# A minibinder for a Halobacteriales restriction endonuclease

The target is a restriction endonuclease from Halobacteriales, or possibly one domain of it.

Target sequence: MGAFADDPDAPLVLVEVEVRRADPANNPVKLARYADAGDFDRPVRLAHVFTDYYDLADGVSSKRENAEFVGDLAARSLDGFDYEPYSLPVSPPKRGSDPPEGWRDAVDALAAEIPR

Starting binder: MELEIAKKFGGEDDMPEIFRRLAERIAKEGSRIAVVVKDDEVLFIVDPGGNYSDESFERYERRIEERFRED

Backbone model:
């Protein structure tokens, strides 16, 4: 019995956080392409996390909407790629700035939501 | 619990507290996690029960690092 038996049916669990990327759809497109090409040799499960950078006064940024659309489409179209979006309700701080109040609770709640 | 931190690529000198705590909370007893960071972009590779060989885990890290370089 080995501690790391390399079970090929166990998914590769990826959690990617979109902090303020201009084209967040690019990441699930590339990961889906890699999964389809067999680069990971196991099913991929992507938890795609968005900060409050993508929240607008009148709704959700089209950047997030487009990413979720293509991620979900890829998951429905490919056998080896699963996709689920999540929110991290934190406005990303400028570099060198402290995180906003309540960030610890937001992180803890997100981590509890992500299956693994 | 031990937390494995991947090498930063072209980024600044530290990982924001937010992402370090997220890595700590995602990681469970007996799991391992690699964090790939470049600037404000971050991806976690999570092995929640020792399901990957060391060779495979390193390969996944390298493939993800290559994606960050291509962006």
């Amino acid at each position: 019995m080995g501690a790391f038996a390399d079970d090929p049916d166990a998914p590769l669990v990826l959690v990617e956080v979109e902090v303020r990327r201009a084209d967040p759809a690019n990441n699930p497109v590339k990961l889906a392409r890699y999964a389809d090409a067999g680069d990971f040799d196991r099913p991929v499960r992507l938890a795609h996390v968005f900060t409050d950078y993508y929240d607008l006064a009148d709704g959700v940024s089209s950047k997030r909407e487009n990413a979720e659309f293509v991620g979900d489409l890829a998951a429905r179209s490919l056998d080896g790629f699963d996709y689920e979006p999540y929110s991290l309700p934190v406005s990303p701080p400028k570099r060198g700035s402290d995180p906003p109040e309540g960030w610890r609770d937001a992180v803890d709640a997100l981590a509890a939501e992500i299956p693994r | 619990m031990e937390l494995e931190i991947a090498k930063k690529f072209g980024g600044e000198d530290d990982m924001p507290e937010i992402f370090r705590r997220l890595a700590e909370r995602i990681a469970k007893e007996g799991s391992r996690i690699a964090v790939v960071v470049k600037d404000d972009e971050v991806l976690f590779i999570v092995d929640p029960g020792g399901n990957y060989s060391d060779e495979s885990f390193e390969r996944y890290e390298r493939r993800i690092e290559e994606r960050f370089r291509e962006d």

All structures here are computed, and every change in binding is a structure prediction model's judgment of the interface, not a measurement.

## Helix 3 and the binder's loops

The first variant puts Y60E on the binder, and predicted affinity decreases relative to the starting design. The tyrosine, on helix 3, lies against the target's L12, F40 and R42 and hydrogen bonds to D41, R42 and the F40 backbone. Glutamate keeps only the L12 contact and brings a negative charge near D41, probably a poor trade for the ring.

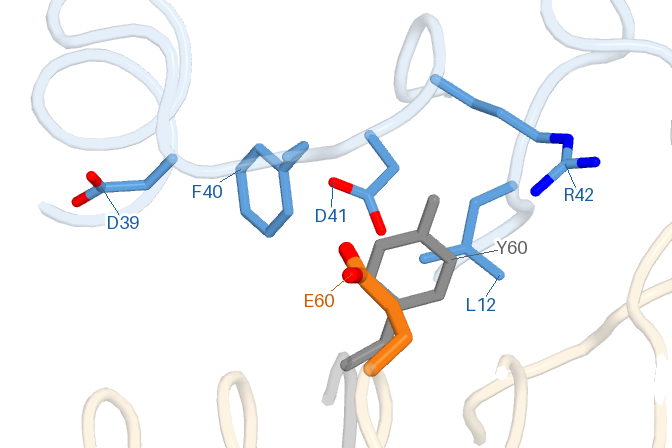
Y60E beside the target's L12, F40, D41 and R42, with the old side chain gray, the new one orange and target residues blue. Each close-up shows one of several predicted models, with close polar atoms joined by dashes; the text counts only contacts that most of the models share.

With R59W in place, modelled binding falls. The neighboring arginine forms a salt bridge with the target's D41, whereas tryptophan merely rests against D39. This acidic loop seems to prefer a countercharge to a large ring.

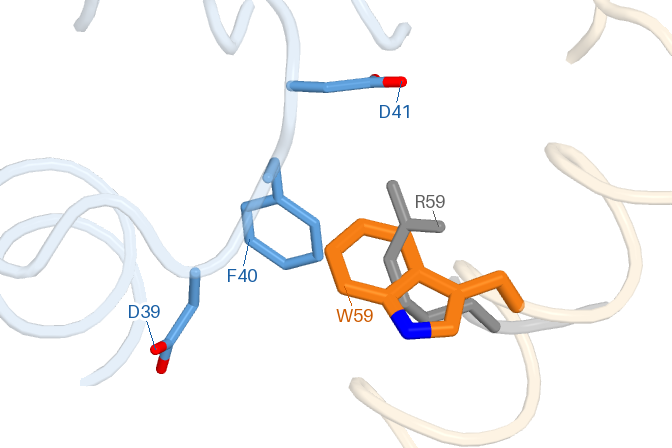
R59W with the target's D39, F40 and D41.

From what the model says, E12A, R21K and R67Y together likely diminish binding. The binder's E12 has little contact to lose. On helix 2, lysine at 21 keeps the target's W103 and V107 but drops the salt bridge to D108. On helix 3, tyrosine at 67 reaches the target's L31 but turns the salt bridge with E16 into a hydrogen bond. Either lost charge pair could be responsible.

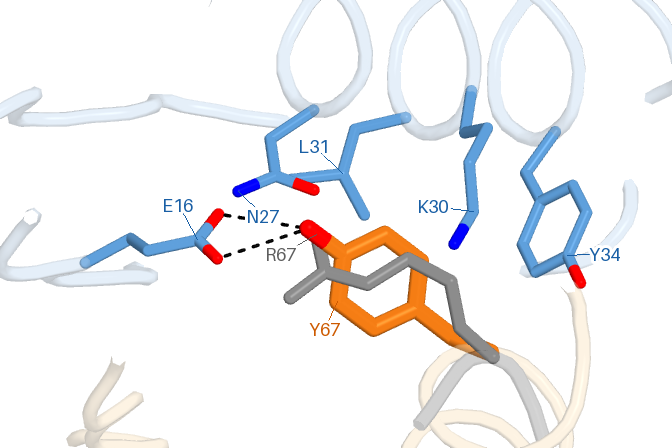
R67Y among the target's E16, N27, K30, L31 and Y34.

After E12W, S53N and D71E, the binder is predicted to bind more loosely. None of the new side chains holds a steady contact. Gone are the hydrogen bond from S53 to the target's D6 and the links from the terminal D71 to the target's R21, K30 and N26, though the mutations' shares cannot be separated.

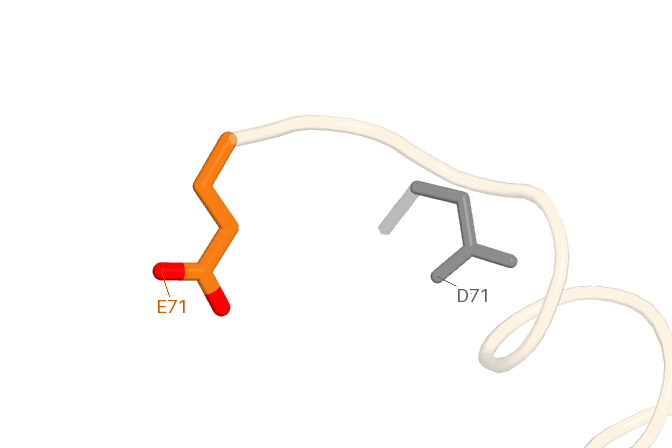
D71E, with the old binder laid onto the new pose and no target residue close enough to draw.

## The paired strands

It seems from the prediction that the I26K, D40P and F44W variant binds less strongly than the best design so far, still the starting one. The binder's strand 2 pairs with a target strand, backbone to backbone, through V46, F44 and V42, opposite V13, V15 and V17. Here the pose shifts and the bonds to V15 and V17 go. Neither lysine at 26 nor tryptophan at 44 keeps its predecessor's hydrophobic contact with V15, and proline at 40 gives up a salt bridge to the target's R20.

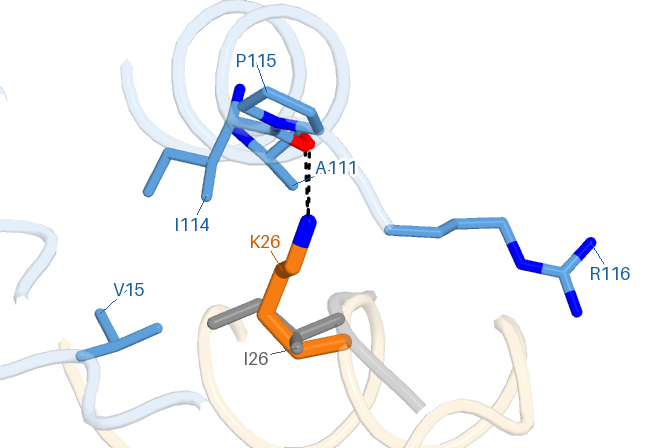
I26K near the target's V15, A111, I114 and R116.

When you put L43Q into the binder, predicted affinity falls. Both side chains lie against the target's E16, so the contacts explain little. A polar amide may simply be less comfortable than leucine over the paired strands.

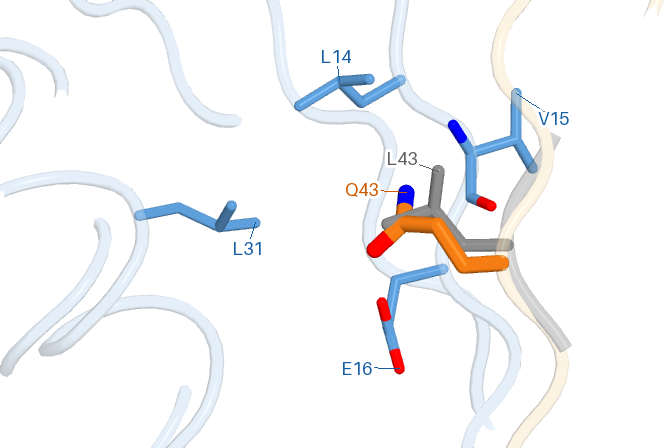
L43Q with the target's L14, V15, E16 and L31.

## Around the target's N-terminus and strand edge

With G50L on the binder, computed affinity roughly matches the best design so far, which is kept. This loop glycine only grazes the target's A3, F4 and A5, and leucine finds no lasting partner.

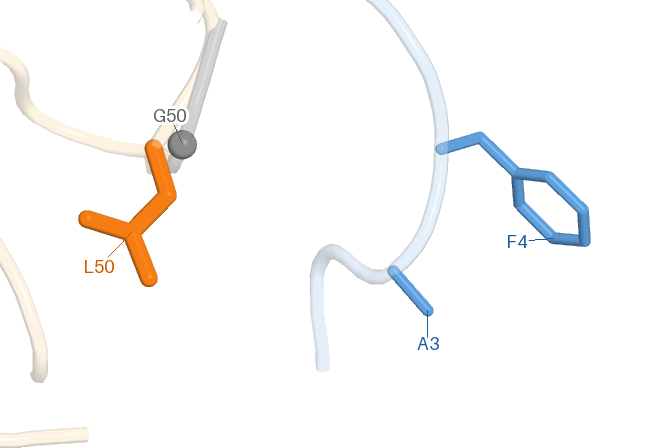
G50L near the target's A3 and F4.

With I18V, R32Y and D40Y in place, predicted binding falls sharply. On helix 2, the shorter valine keeps the target's P93 and W103 but no longer reaches P99. Tyrosine at 32, on strand 1, loses the arginine's contact with the target's F4. Tyrosine at 40 makes new backbone bonds to the target's V19 and R20 but forfeits the R20 salt bridge. No one change can be singled out.

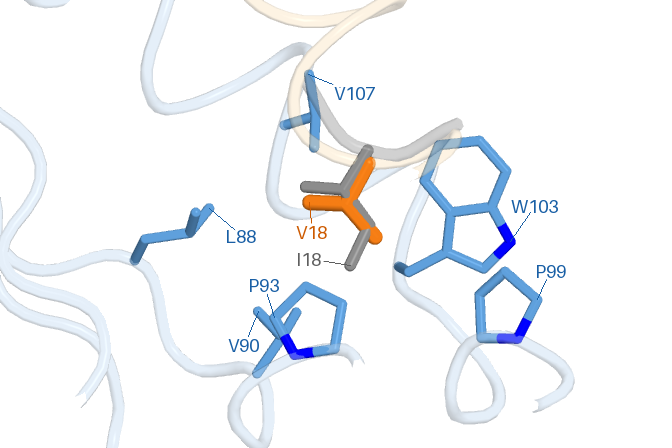
I18V among the target's P93, P99, W103 and V107.

According to the model, I26G, L43R and D71E likely diminish binding a great deal. The binder cannot be placed reliably, so there are no new contacts to read. Glycine removes the side chain that covers the target's V15, and arginine puts a charge on the pairing strand; either might unsettle the complex.

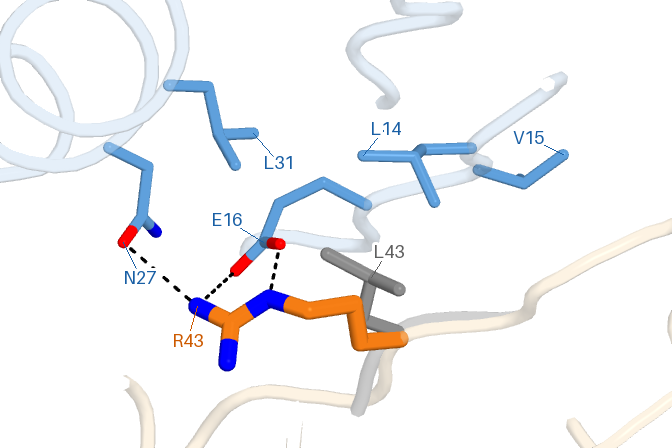
L43R with the target's L14, V15 and E16.

After G50M, the binder is expected to bind about as before, and the glycine stays. Methionine does reach the target's F4, but this peripheral contact apparently adds little.

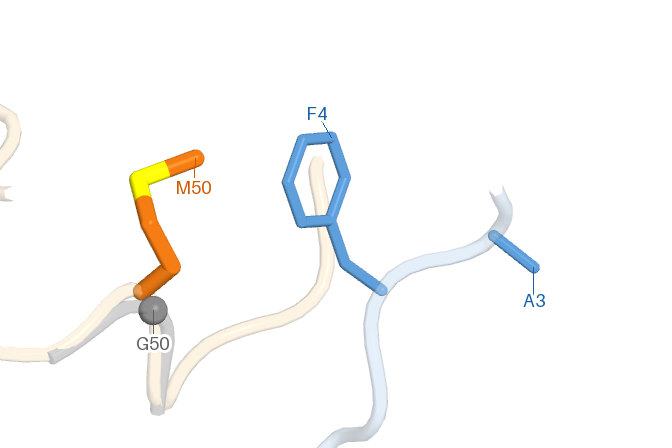
G50M near the target's A3 and F4.

The R32N, V42I and V46Y variant appears, in the model, to bind far less strongly than the best design so far. All three positions lose steady contact: 32 with the target's F4, 42 with V17 and 46 with V13. The valines hold both ends of the strand pairing, and larger side chains may keep the backbones from meeting, although neither mutation is tested alone.

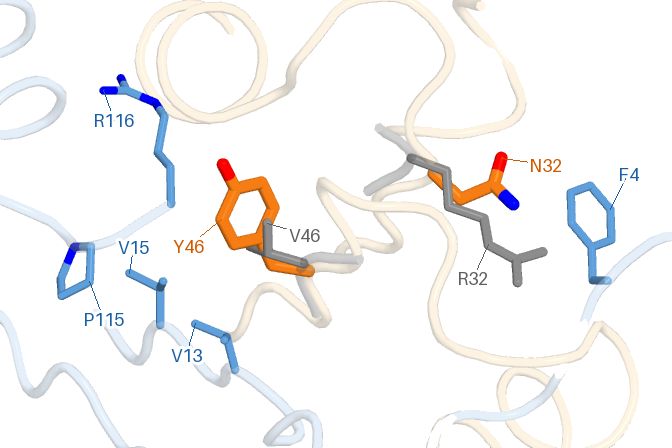
R32N and V46Y with the target's F4, V13, V15 and R116.

## The loop leading into helix 3

When you put Y52I into the binder, predicted affinity rises, and this becomes the best design so far. Isoleucine gives up the tyrosine's hydrogen bonds to the backbone of the target's P11 and V13, but stays against L12 and R42 and gains a backbone bond to A5. The binder's I64 also picks up the target's L14, while S53 and S56 lose their hydrogen bonds to D6. A compact hydrophobic side chain may seat this region better, enough to outweigh the lost polar contacts.

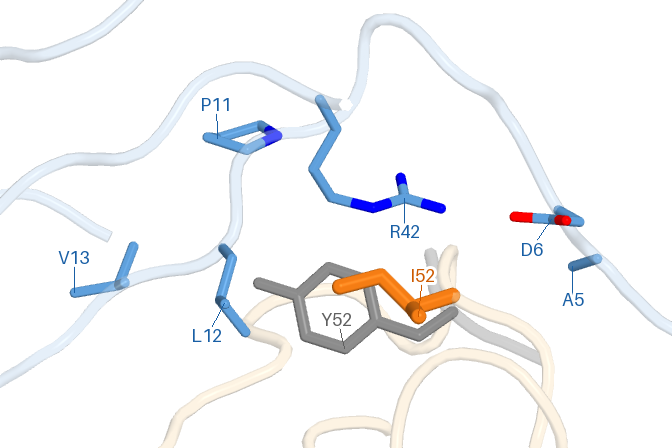
Y52I among the target's A5, P11, L12, V13 and R42.

Adding L43I, N51S and F68W increases predicted affinity again, and all three are carried forward with Y52I. Isoleucine keeps leucine's contacts with the target's L14 and E16, and its branched side chain generally suits a strand. Serine preserves the backbone bond to the target's D7 but lets go of A10, and tryptophan only skims E16 and N27. Elsewhere, the binder's V42 settles against the target's V17, and R67 against L31. The gain belongs to the set, and its source is not obvious.

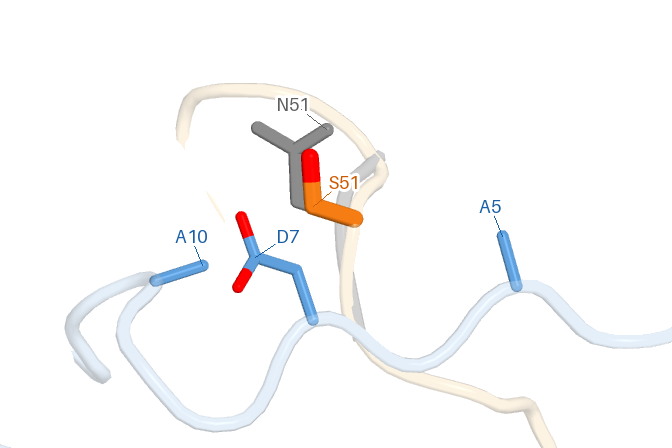
N51S near the target's A5, D7 and A10.

## Helix 3 against the target's F40 loop

With I18L, K28Q and Y60R in place, modelled binding drops steeply. Leucine trades the target's P99 for L88, V90 and V107, and glutamine stays beside the target's R116 without lysine's like charge, both of which look harmless. Arginine at 60 keeps the target's L12 and F40 but loses the hydrogen bonds to D41 and R42, and the binder's R59 loses its bridge to D41. Disruption here is a plausible cause, though not isolated.

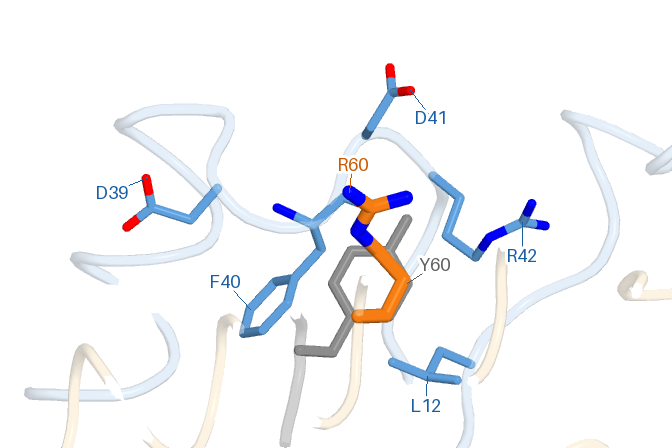
Y60R with the target's L12, F40, D41 and R42.

From what the model says, Y60E alone likely diminishes binding in this newer background too. Glutamate touches the target's L12 and F40 and bonds to the D41 backbone, but it loses R42 and again sits near D41's negative charge. Neither charge seems to replace tyrosine's combination of ring and hydroxyl.

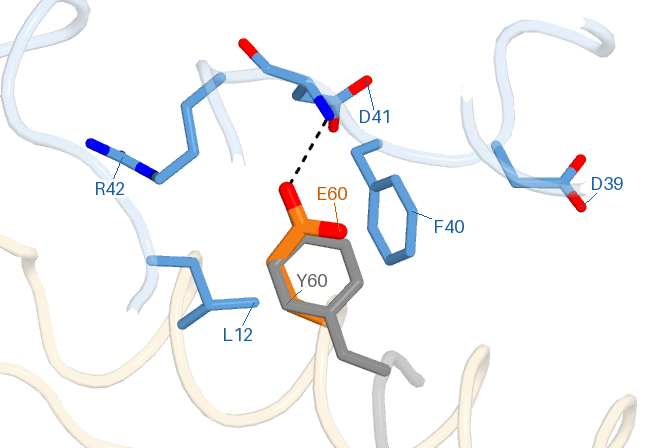
Y60E beside the target's L12, F40, D41 and R42.

After I26F, S31Y and Y60E, the binder is predicted to bind more loosely. Phenylalanine keeps the target's V15 and adds A111 and P115, and the loop tyrosine at 31 also finds P115. However, the backbone bonds from the binder's 25 and 26 to the target's R116 vanish, and glutamate still faces the target's D41. Since Y60E is unfavorable alone, this says little about the other two.

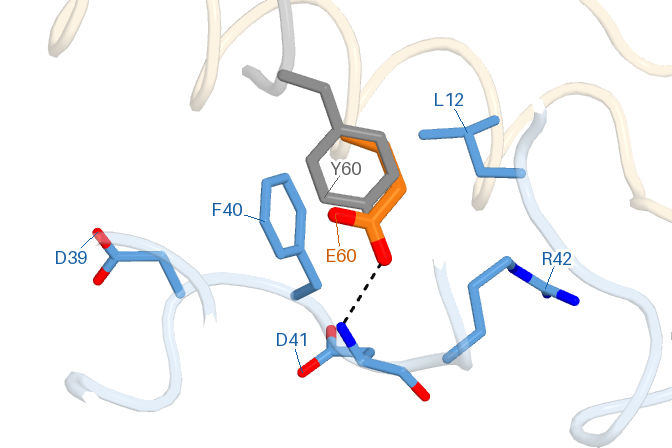
Y60E with the target's L12, D39, F40, D41 and R42.

## Helix 2 and strand 2

The M15D, I26F and F44L variant seems, by prediction, to bind less strongly than the best design so far. Aspartate gives an idle loop position a salt bridge to the target's R20. Phenylalanine at 26 touches the target's V15 and I114, but the backbone bonds to R116 are again missing. Leucine at 44 keeps the backbone pairing with V15 without covering its side chain. The new charge pair apparently cannot offset these losses.

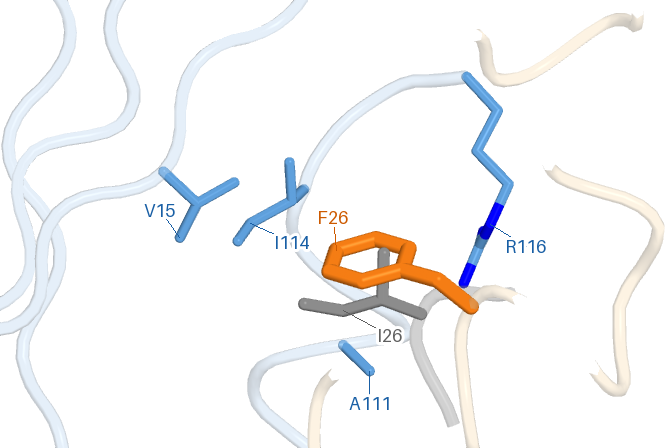
I26F among the target's V15, A111, I114 and R116.

When you put I18T, I43T and E70Q into the binder, computed affinity falls. Threonine at 18 keeps the target's W103 but exchanges P99 for P93. Threonine at 43 hydrogen bonds to the target's E16 and leaves L14. Glutamine at 70, on helix 3, loses a salt bridge to the target's R33 and a hydrogen bond to Y34. Each could contribute.

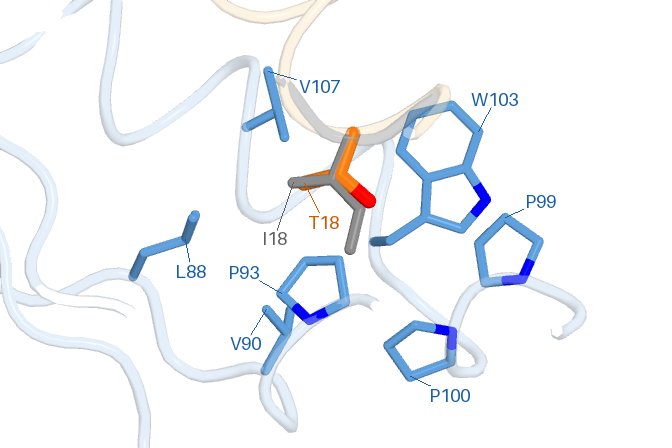
I18T with the target's P93, P99, W103 and V107.

With I43H alone, predicted affinity decreases relative to the best design so far. Like threonine, histidine gains a hydrogen bond to the target's E16 and loses L14, and the binder's V42 slips off the target's V17 side chain. Together with the glutamine result, this suggests that hydrophobic fit matters more at 43 than a polar partner for E16.

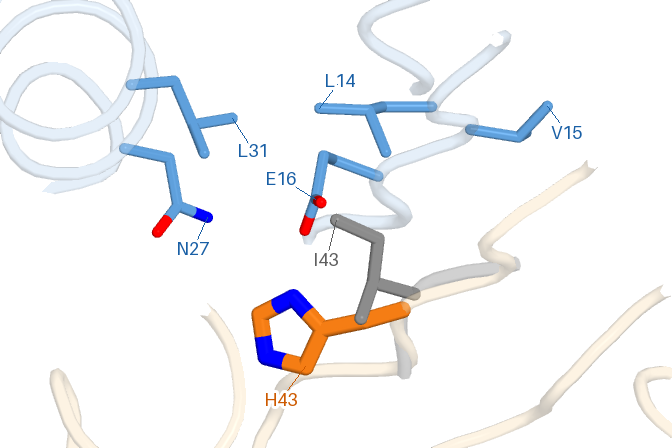
I43H with the target's L14, V15, E16 and L31.

## What this target wants

The best design overall carries L43I, N51S, Y52I and F68W. It is predicted to bind better than the starting design, with a confidently modelled interface.

Final binder: MELEIAKKFGGEDDMPEIFRRLAERIAKEGSRIAVVVKDDEVIFIVDPGGSISDESFERYERRIEERWRED

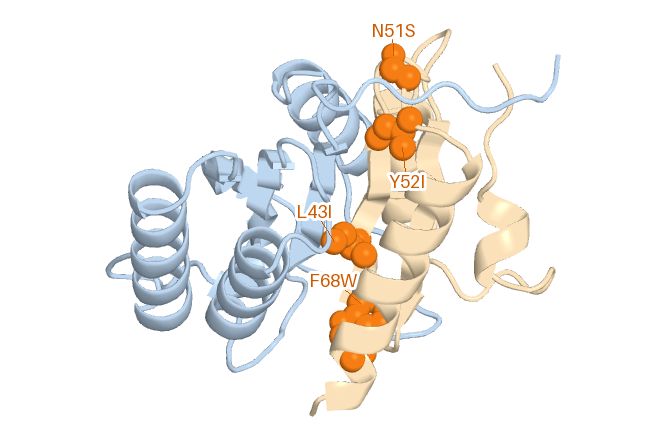
The whole final complex, with the target pale blue, the binder pale orange and the side chains that differ from the start as orange spheres.

The predictions favor a binder that pairs a strand with the target's V13 to V17 and flanks it with helices. Along that strand, the favored designs keep valines at 42 and 46, phenylalanine at 44 and an aliphatic side chain at 43. Polar residues at 43, and variants that break the backbone pairing, fare worse.

On one flank, the binder's I18, L22 and I26 cover the target's P99, W103, V107, L110 and V15, while R21 and R25 pair with D108. On the other, the model prefers isoleucine to tyrosine at 52, against the target's L12 and R42, and tyrosine to glutamate at 60, beside F40 and D41. The binder's R59 is best left facing the target's D41. The salt bridges from the binder's D40, R67 and E70 to the target's R20, E16 and R33 also look worth keeping, though they are tested only in combinations.

The predictions argue against putting a charge at 60 or giving up hydrophobic fit for an extra polar contact at 43, and they show no benefit from enlarging the glycine at 50.